Designing a minibinder for a bacterial E2 family protein E

The site on bacterial E2 family protein E poses a mixed chemical problem: aromatic rings, prolines and small helical residues lie among lysines, arginines and acids. A binder must cover nonpolar surface while accommodating the charges around it.

Target sequence: MAITSTPPSPRSIRGRAVTVTDVEELLPEADRDFLSAAGYDHTIERVGQQVHVVIRNFPLPRYKPQNADLLIIVPSGYPNAKLDMFWTFPDVFLPNGGIPVKADVHEQHGGRNWQRWSRHIADGKWRPGVDNLRSYMTTVKTELAKGR

Starting binder, 83 residues: QEEEEEEEAEEDLRFWLMQDLGLDEDSLLGDPEALALLEELVQALLRVAEAGAEDDDDDDDWDSGREIGRAFQERLEARARRQ

Here is the predicted structure of the unmutated complex.
């Protein structure tokens, strides 16, 4: 029996979890609390000068498929800089098979080709220190409820 | 057909908003004020979504949903401070 012949894996770098300190540096506490309180299965990761928040298996009951991962890209100047647009993976289609309005562009992020929803908050309507991920997600949901 | 689409949008909004707020049917059963606030929010956002569906390129609807959501959050926080 070669029970002890297998050395422990020397490379557990891939298995390193994001520490609480790392997450606290990436996103304000209120946004982290919102994601947890809403019960979203999510990840928060620094990508260059931005932070990527992925909500996994976000429900899309009137779309095809009826769930998709939802990406919000947080710019380096947030919350002074606005959140804008949102992304889905895999591609999301209307019940009739059509492409949602302004969702025909794709972007590579983290090895996935995300469908970009090019919907924008008007310049000057973002209120730094007032608007946050919670208020932004309400707008994303309202856009999705349009069904187009 | 039109009535069915409105019901589906309302159900979607309610589901998502309850999830966001950490609410379930049991917590709403015992809290009629919270239920009333949720219903008000759902109806306000439904009107925004319905108006936007008729006007494909109007960015003002995007801003309206955000404003409504923020106002609701403030009311919820004020209510929590009273309890």

Nothing here has been tested at the bench, so all structures and binding effects are computed. Each step mutates the binder and compares it with the parent sequence, the best design so far.

Step 1. How does p.Glu8Gln/p.Arg70Glu alter the interaction with the target?

Result: The predicted interaction is essentially unaltered, and the parent stays. In binder helix 1, Gln8 rests against target Arg62 as glutamate did. In helix 4, Glu70 removes a positive charge near target Arg127 but gives up packing on target Val130, and binder Glu67 loses its salt bridge to Arg127. These effects may cancel.

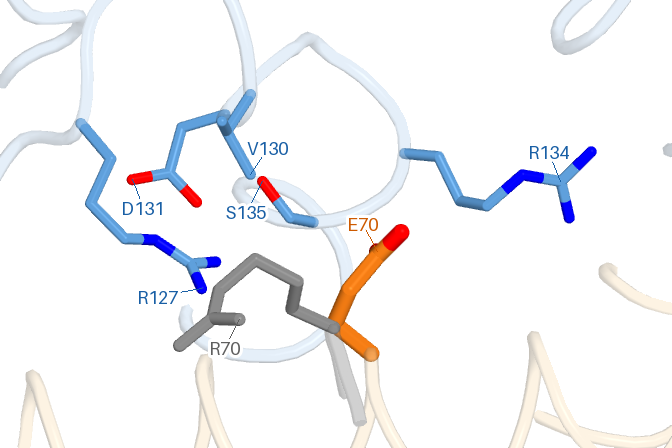
Position 70 with p.Arg70Glu near target Arg127 and Val130, the old side chain gray, the new one orange and target residues blue. Only one of the repeated predictions is pictured each time, with dashes for its possible hydrogen bonds; the text follows the consensus of the predictions, so the two can differ.

Step 2. Is p.Trp16Leu an affinity-maturing change?

Result: No, it erodes predicted affinity. Trp16 in helix 1 contacts target Phe58, Leu60, Pro61, Lys141, Leu144 and Ala145, and hydrogen-bonds to the Pro59 backbone. With leucine, no reliable binding arrangement emerges, probably because it can neither fill that space nor donate the bond.

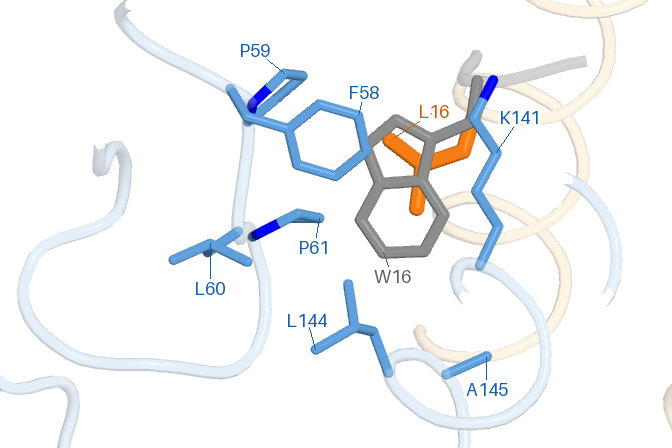
The p.Trp16Leu site among target Phe58, Pro59, Pro61 and Leu144.

Step 3. Is p.Gly52Glu a gain or a loss for binding?

Result: Neither, by prediction, so it is set aside. This loop position trades a backbone hydrogen bond to target Arg148 for a salt bridge to target Lys146. The new acid also approaches target Glu143, where repulsion may offset any benefit.

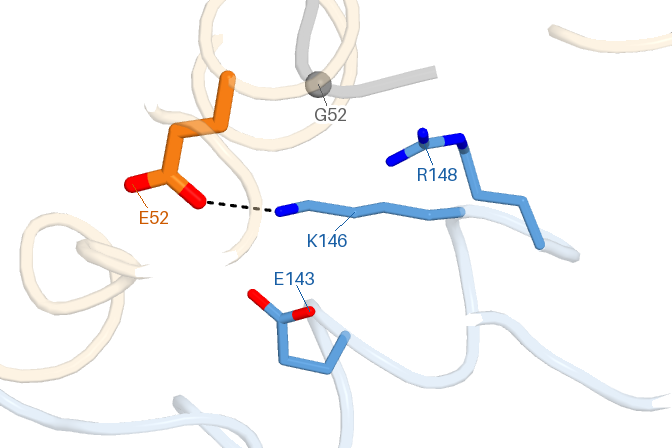
The p.Gly52Glu site with target Glu143, Lys146 and Arg148.

Step 4. What does p.Trp16Asp do to the interaction?

Result: The modelled interaction is diminished, and the complex cannot be placed with confidence. Aspartate brings charge to a largely nonpolar patch and, like leucine, lacks the large indole ring that seems to matter here.

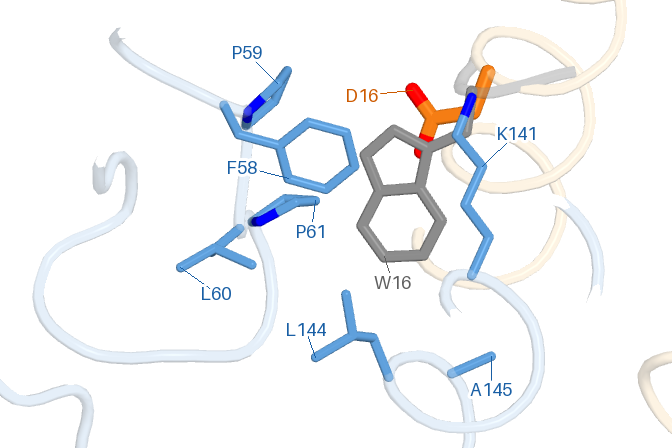
The p.Trp16Asp site facing target Phe58, Pro61, Lys141 and Leu144.

Step 5. Does p.Asp12Ala mature affinity?

Result: Yes, predicted affinity rises greatly, and this becomes the parent sequence. Asp12 in helix 1 forms a salt bridge with target Arg62. Alanine simply packs against that arginine, while binder Glu5 and Glu8 gain salt bridges to it. The small side chain may let Arg62 settle beside better-placed partners.

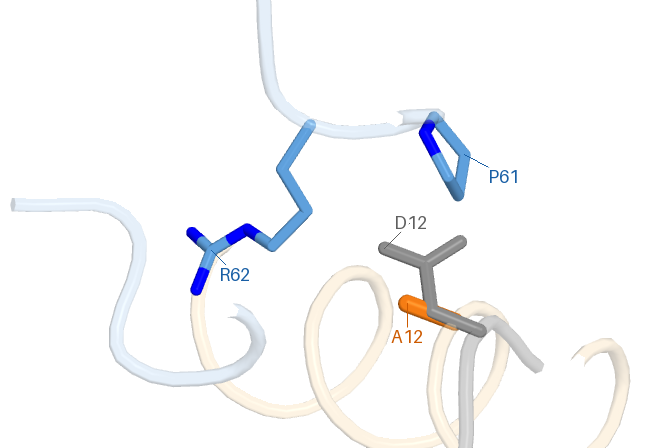
The p.Asp12Ala site beside target Pro61 and Arg62.

Step 6. Does binding gain or lose from p.Arg79Trp?

Result: Neither, in the model, and the parent is kept. This helix 4 position makes no lasting target contact with either side chain, which likely explains the indifference.

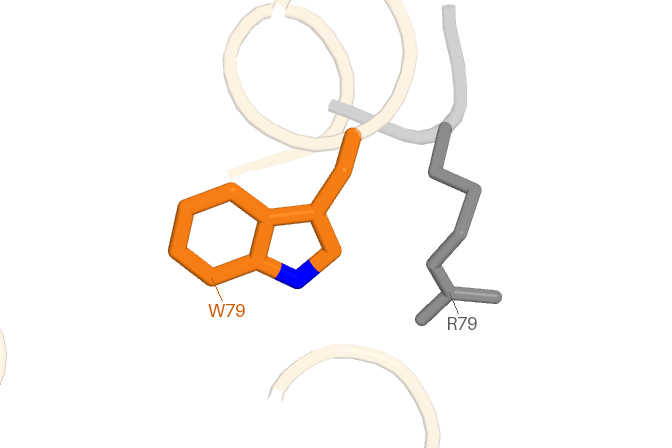
The p.Arg79Trp site, with no target residue near enough to draw.

Step 7. How does p.Trp62His affect the interaction?

Result: The predicted interaction is enhanced, and the mutation is carried forward. The loop tryptophan spreads over target Arg119, His120, Ile121, Tyr136, Thr139 and Glu143. Histidine keeps only the packing and hydrogen bond with Glu143. Meanwhile binder Leu13 and Leu45 reach target Thr142, and binder Arg66 reaches target Ile121, so the smaller ring may let the helices seat better.

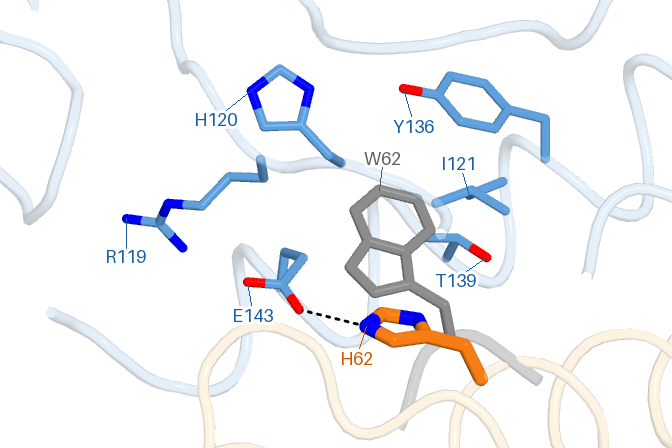
The p.Trp62His site with target His120, Ile121, Tyr136 and Glu143.

Step 8. Would p.Asp20Glu count as affinity maturation?

Result: Yes, computed affinity improves, giving a new parent. Both acids at this helix 1 position hydrogen-bond to target Tyr40 and pair with target Lys141. Glutamate also packs against target Phe34 and Tyr40, and binder Leu17 now meets Lys141. The extra methylene apparently adds nonpolar contact while preserving the polar bonds.

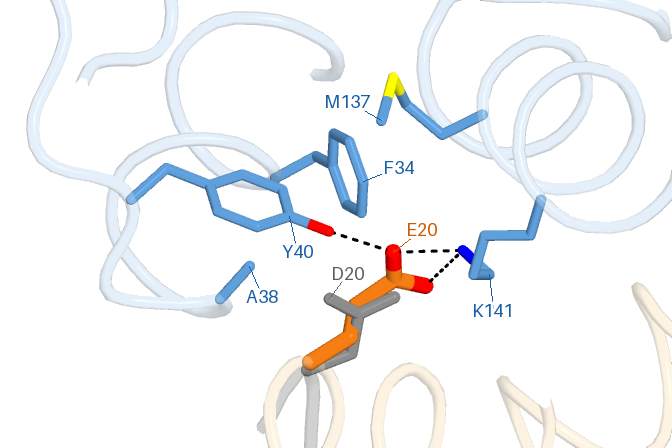
The p.Asp20Glu site with target Phe34, Tyr40 and Lys141.

Step 9. Is p.Ala9Gln a gain or a loss?

Result: A predicted loss. Ala9 in helix 1 sits against target Ala145, whereas glutamine only grazes target Arg62, Ala145 and Lys146. Binder Glu8 also stops packing on Arg62. The longer side chain seems to disturb a close fit.

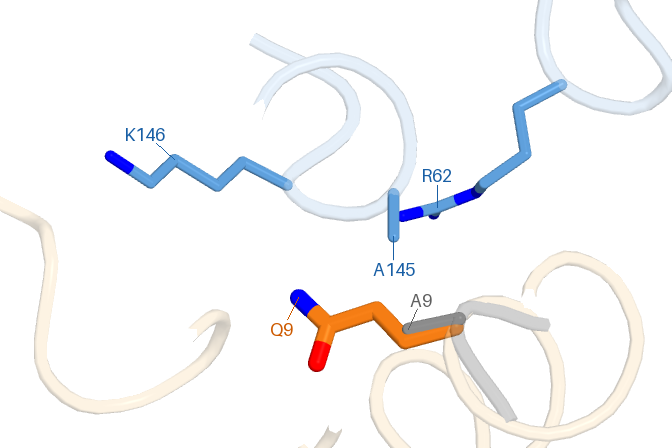
The p.Ala9Gln site near target Arg62, Ala145 and Lys146.

Step 10. How does p.Ala53Asp change the interaction?

Result: The predicted interaction stays about the same, so the parent stands. The loop loses a backbone hydrogen bond to target Arg148 and places an acid near target Glu143. Both look unfavorable, and the contacts do not explain the tolerance.

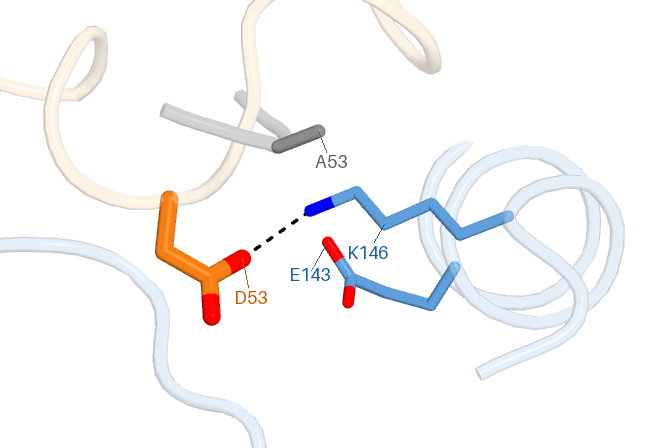
The p.Ala53Asp site near target Glu143 and Lys146, with the old binder laid onto the new pose.

Step 11. Is p.Ala9Gln/p.Ala49Ile affinity-maturing?

Result: No, predicted affinity falls sharply, and no dependable complex emerges. In the parent, Ala9 touches target Ala145, and Ala49 in helix 3 touches target Thr142. Enlarging both may crowd this target helix. Gln9 is already unfavorable alone, so the loss cannot simply be assigned to Ile49.

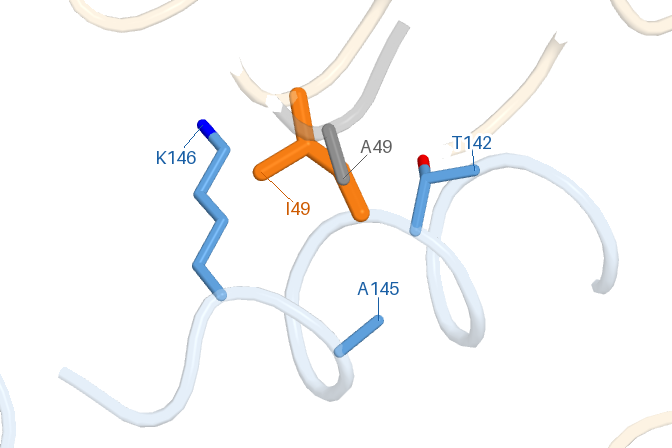
The p.Ala49Ile site by target Thr142, Ala145 and Lys146, with the variant laid onto the earlier design's pose.

Step 12. Does p.Ala9Tyr bring a gain or a loss?

Result: A large predicted loss. Tyrosine reaches beyond target Ala145 to Arg62, Tyr63 and Gly147. However, binder Ala12 shifts from target Arg62 to Pro61, and binder Leu13 leaves target Thr142. As with glutamine, added bulk probably unseats helix 1.

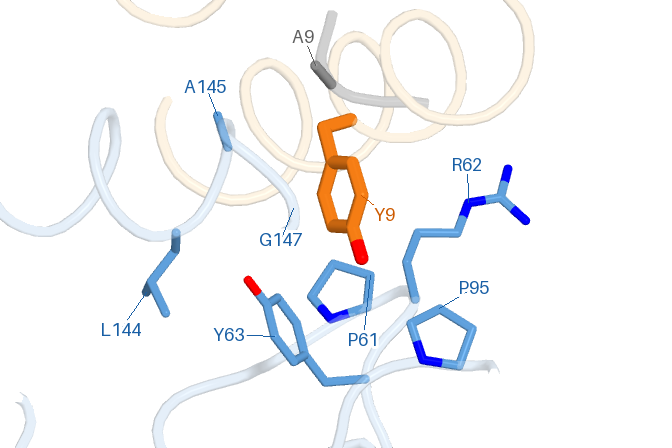
The p.Ala9Tyr site among target Arg62, Tyr63, Ala145 and Gly147.

Step 13. What effect does p.Leu45Met have on the interaction?

Result: The modelled interaction is greatly diminished. Methionine in helix 3 keeps leucine's contacts with target Thr138 and Thr142 and adds Lys141. Yet binder Leu13 loses Thr142, while binder Glu5 and Glu8 lose a salt bridge and packing, respectively, with target Arg62. Leucine's branched shape may help position the neighboring helix.

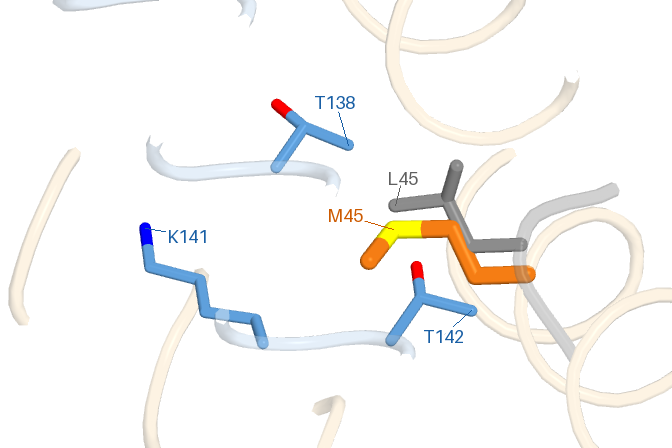
The p.Leu45Met site against target Thr138, Lys141 and Thr142.

Step 14. Does p.Arg66Gln mature affinity?

Result: No, predicted affinity stays flat, and Arg66 remains. Glutamine in helix 4 retains contact with target Ile121 and the Lys125 backbone, and adds hydrogen bonds to target Thr139. It escapes repulsion from target Arg127, while binder Arg70 takes over the salt bridge to target Asp131. Binder Leu13 and Leu45 lose target Thr142, so the exchange appears even.

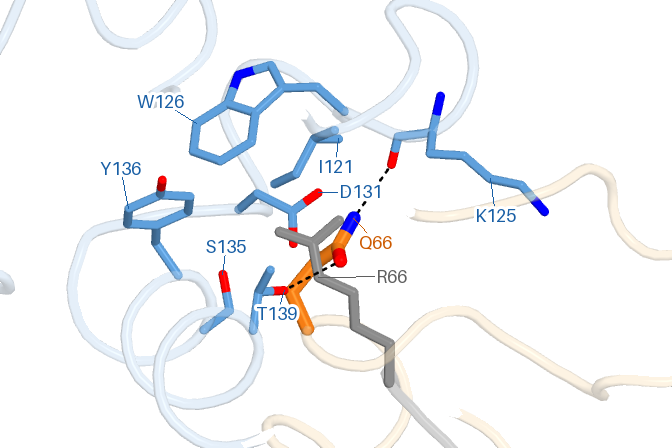
The p.Arg66Gln site with target Ile121, Lys125, Asp131 and Thr139.

Step 15. Is p.Leu45Gln a gain or a loss for binding?

Result: A large loss in the prediction, with no trustworthy placement of the binder. An unbranched, polar side chain replaces leucine against target Thr138 and Thr142. Since methionine also fares badly, shape probably matters as well as hydrophobicity.

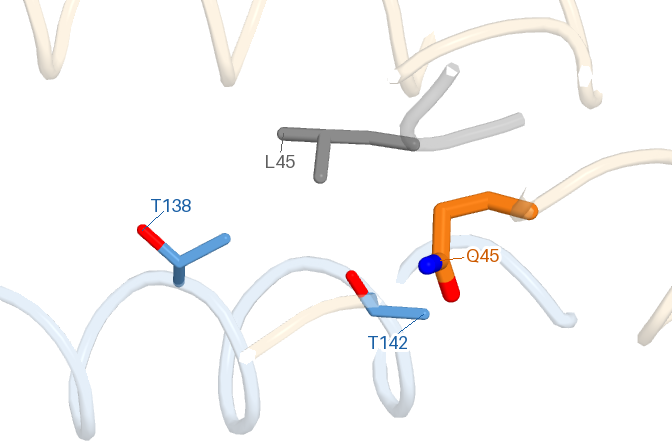
The p.Leu45Gln site facing target Thr138 and Thr142.

Step 16. How does p.Ala49Ile/p.Ala53Asp alter the interaction?

Result: The predicted interaction is enhanced, and both mutations enter the parent sequence. Ile49 keeps target Thr142 and extends to Lys146, although binder Val48 loses Thr142. Position 53 gives up its bond to target Arg148 and has no stable contact. Asp53 alone is neutral, which points to isoleucine's packing, though the benefit may require both.

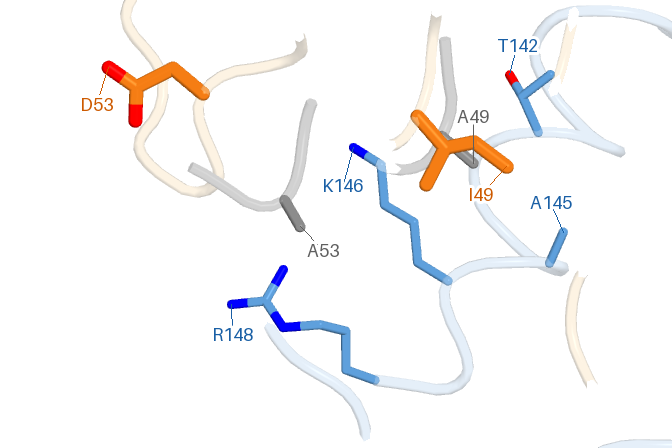
The p.Ala49Ile/p.Ala53Asp sites with target Thr142, Lys146 and Arg148.

Step 17. Is p.Gly65Leu an affinity-maturing change?

Result: No, computed affinity declines. Gly65 in helix 4 only skims target Thr138, while leucine packs against Thr138, Thr139 and Thr142. Binder Leu13 and Leu17 lose target Lys141, and binder Arg66 loses target Ile121, suggesting that the added bulk wedges the partners apart.

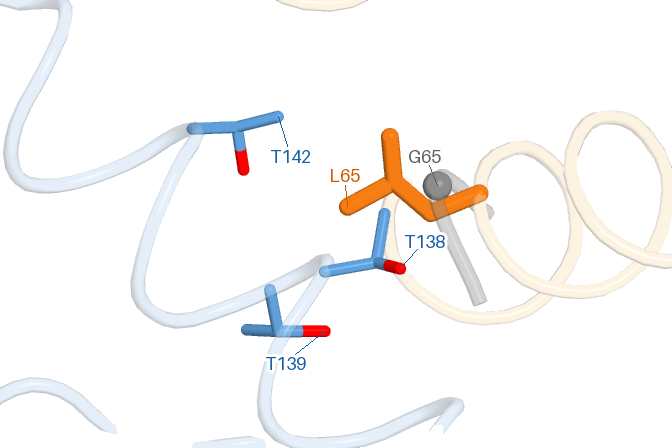
The p.Gly65Leu site with target Thr138, Thr139 and Thr142.

The best design is that of step 16, carrying p.Asp12Ala/p.Asp20Glu/p.Ala49Ile/p.Ala53Asp/p.Trp62His. Its interface is confidently modelled, and its predicted binding is far better than the starting binder's.

Final sequence: QEEEEEEEAEEALRFWLMQELGLDEDSLLGDPEALALLEELVQALLRVIEAGDEDDDDDDDHDSGREIGRAFQERLEARARRQ

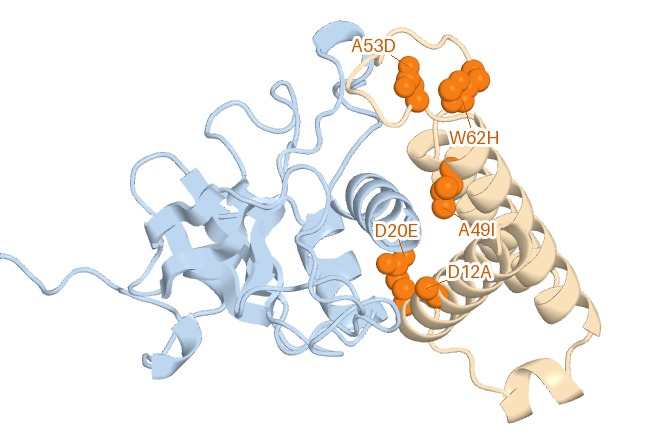
The final complex, with the target pale blue, the binder pale orange and the changed side chains as orange spheres.

The predictions favor a binder anchored by helices 1 and 3. Keep tryptophan at binder position 16 for the patch around target Phe58, Pro61 and Leu144, and glutamate at 20 for target Tyr40 and Lys141. Along the target helix from Thr138 to Lys146, they favor leucine at binder position 45, supported by Leu13, and isoleucine at 49 in the company of Asp53. Target Arg62 is best met by alanine at binder position 12, with Glu5 and Glu8 supplying the charge. Histidine is preferred to tryptophan at binder position 62, while 66 accepts arginine or glutamine.

The same predictions argue against bulk at binder positions 9 and 65, smaller side chains at 16, and methionine or glutamine at 45. Extra contacts at one position appear to help only when the rest of the interface stays seated.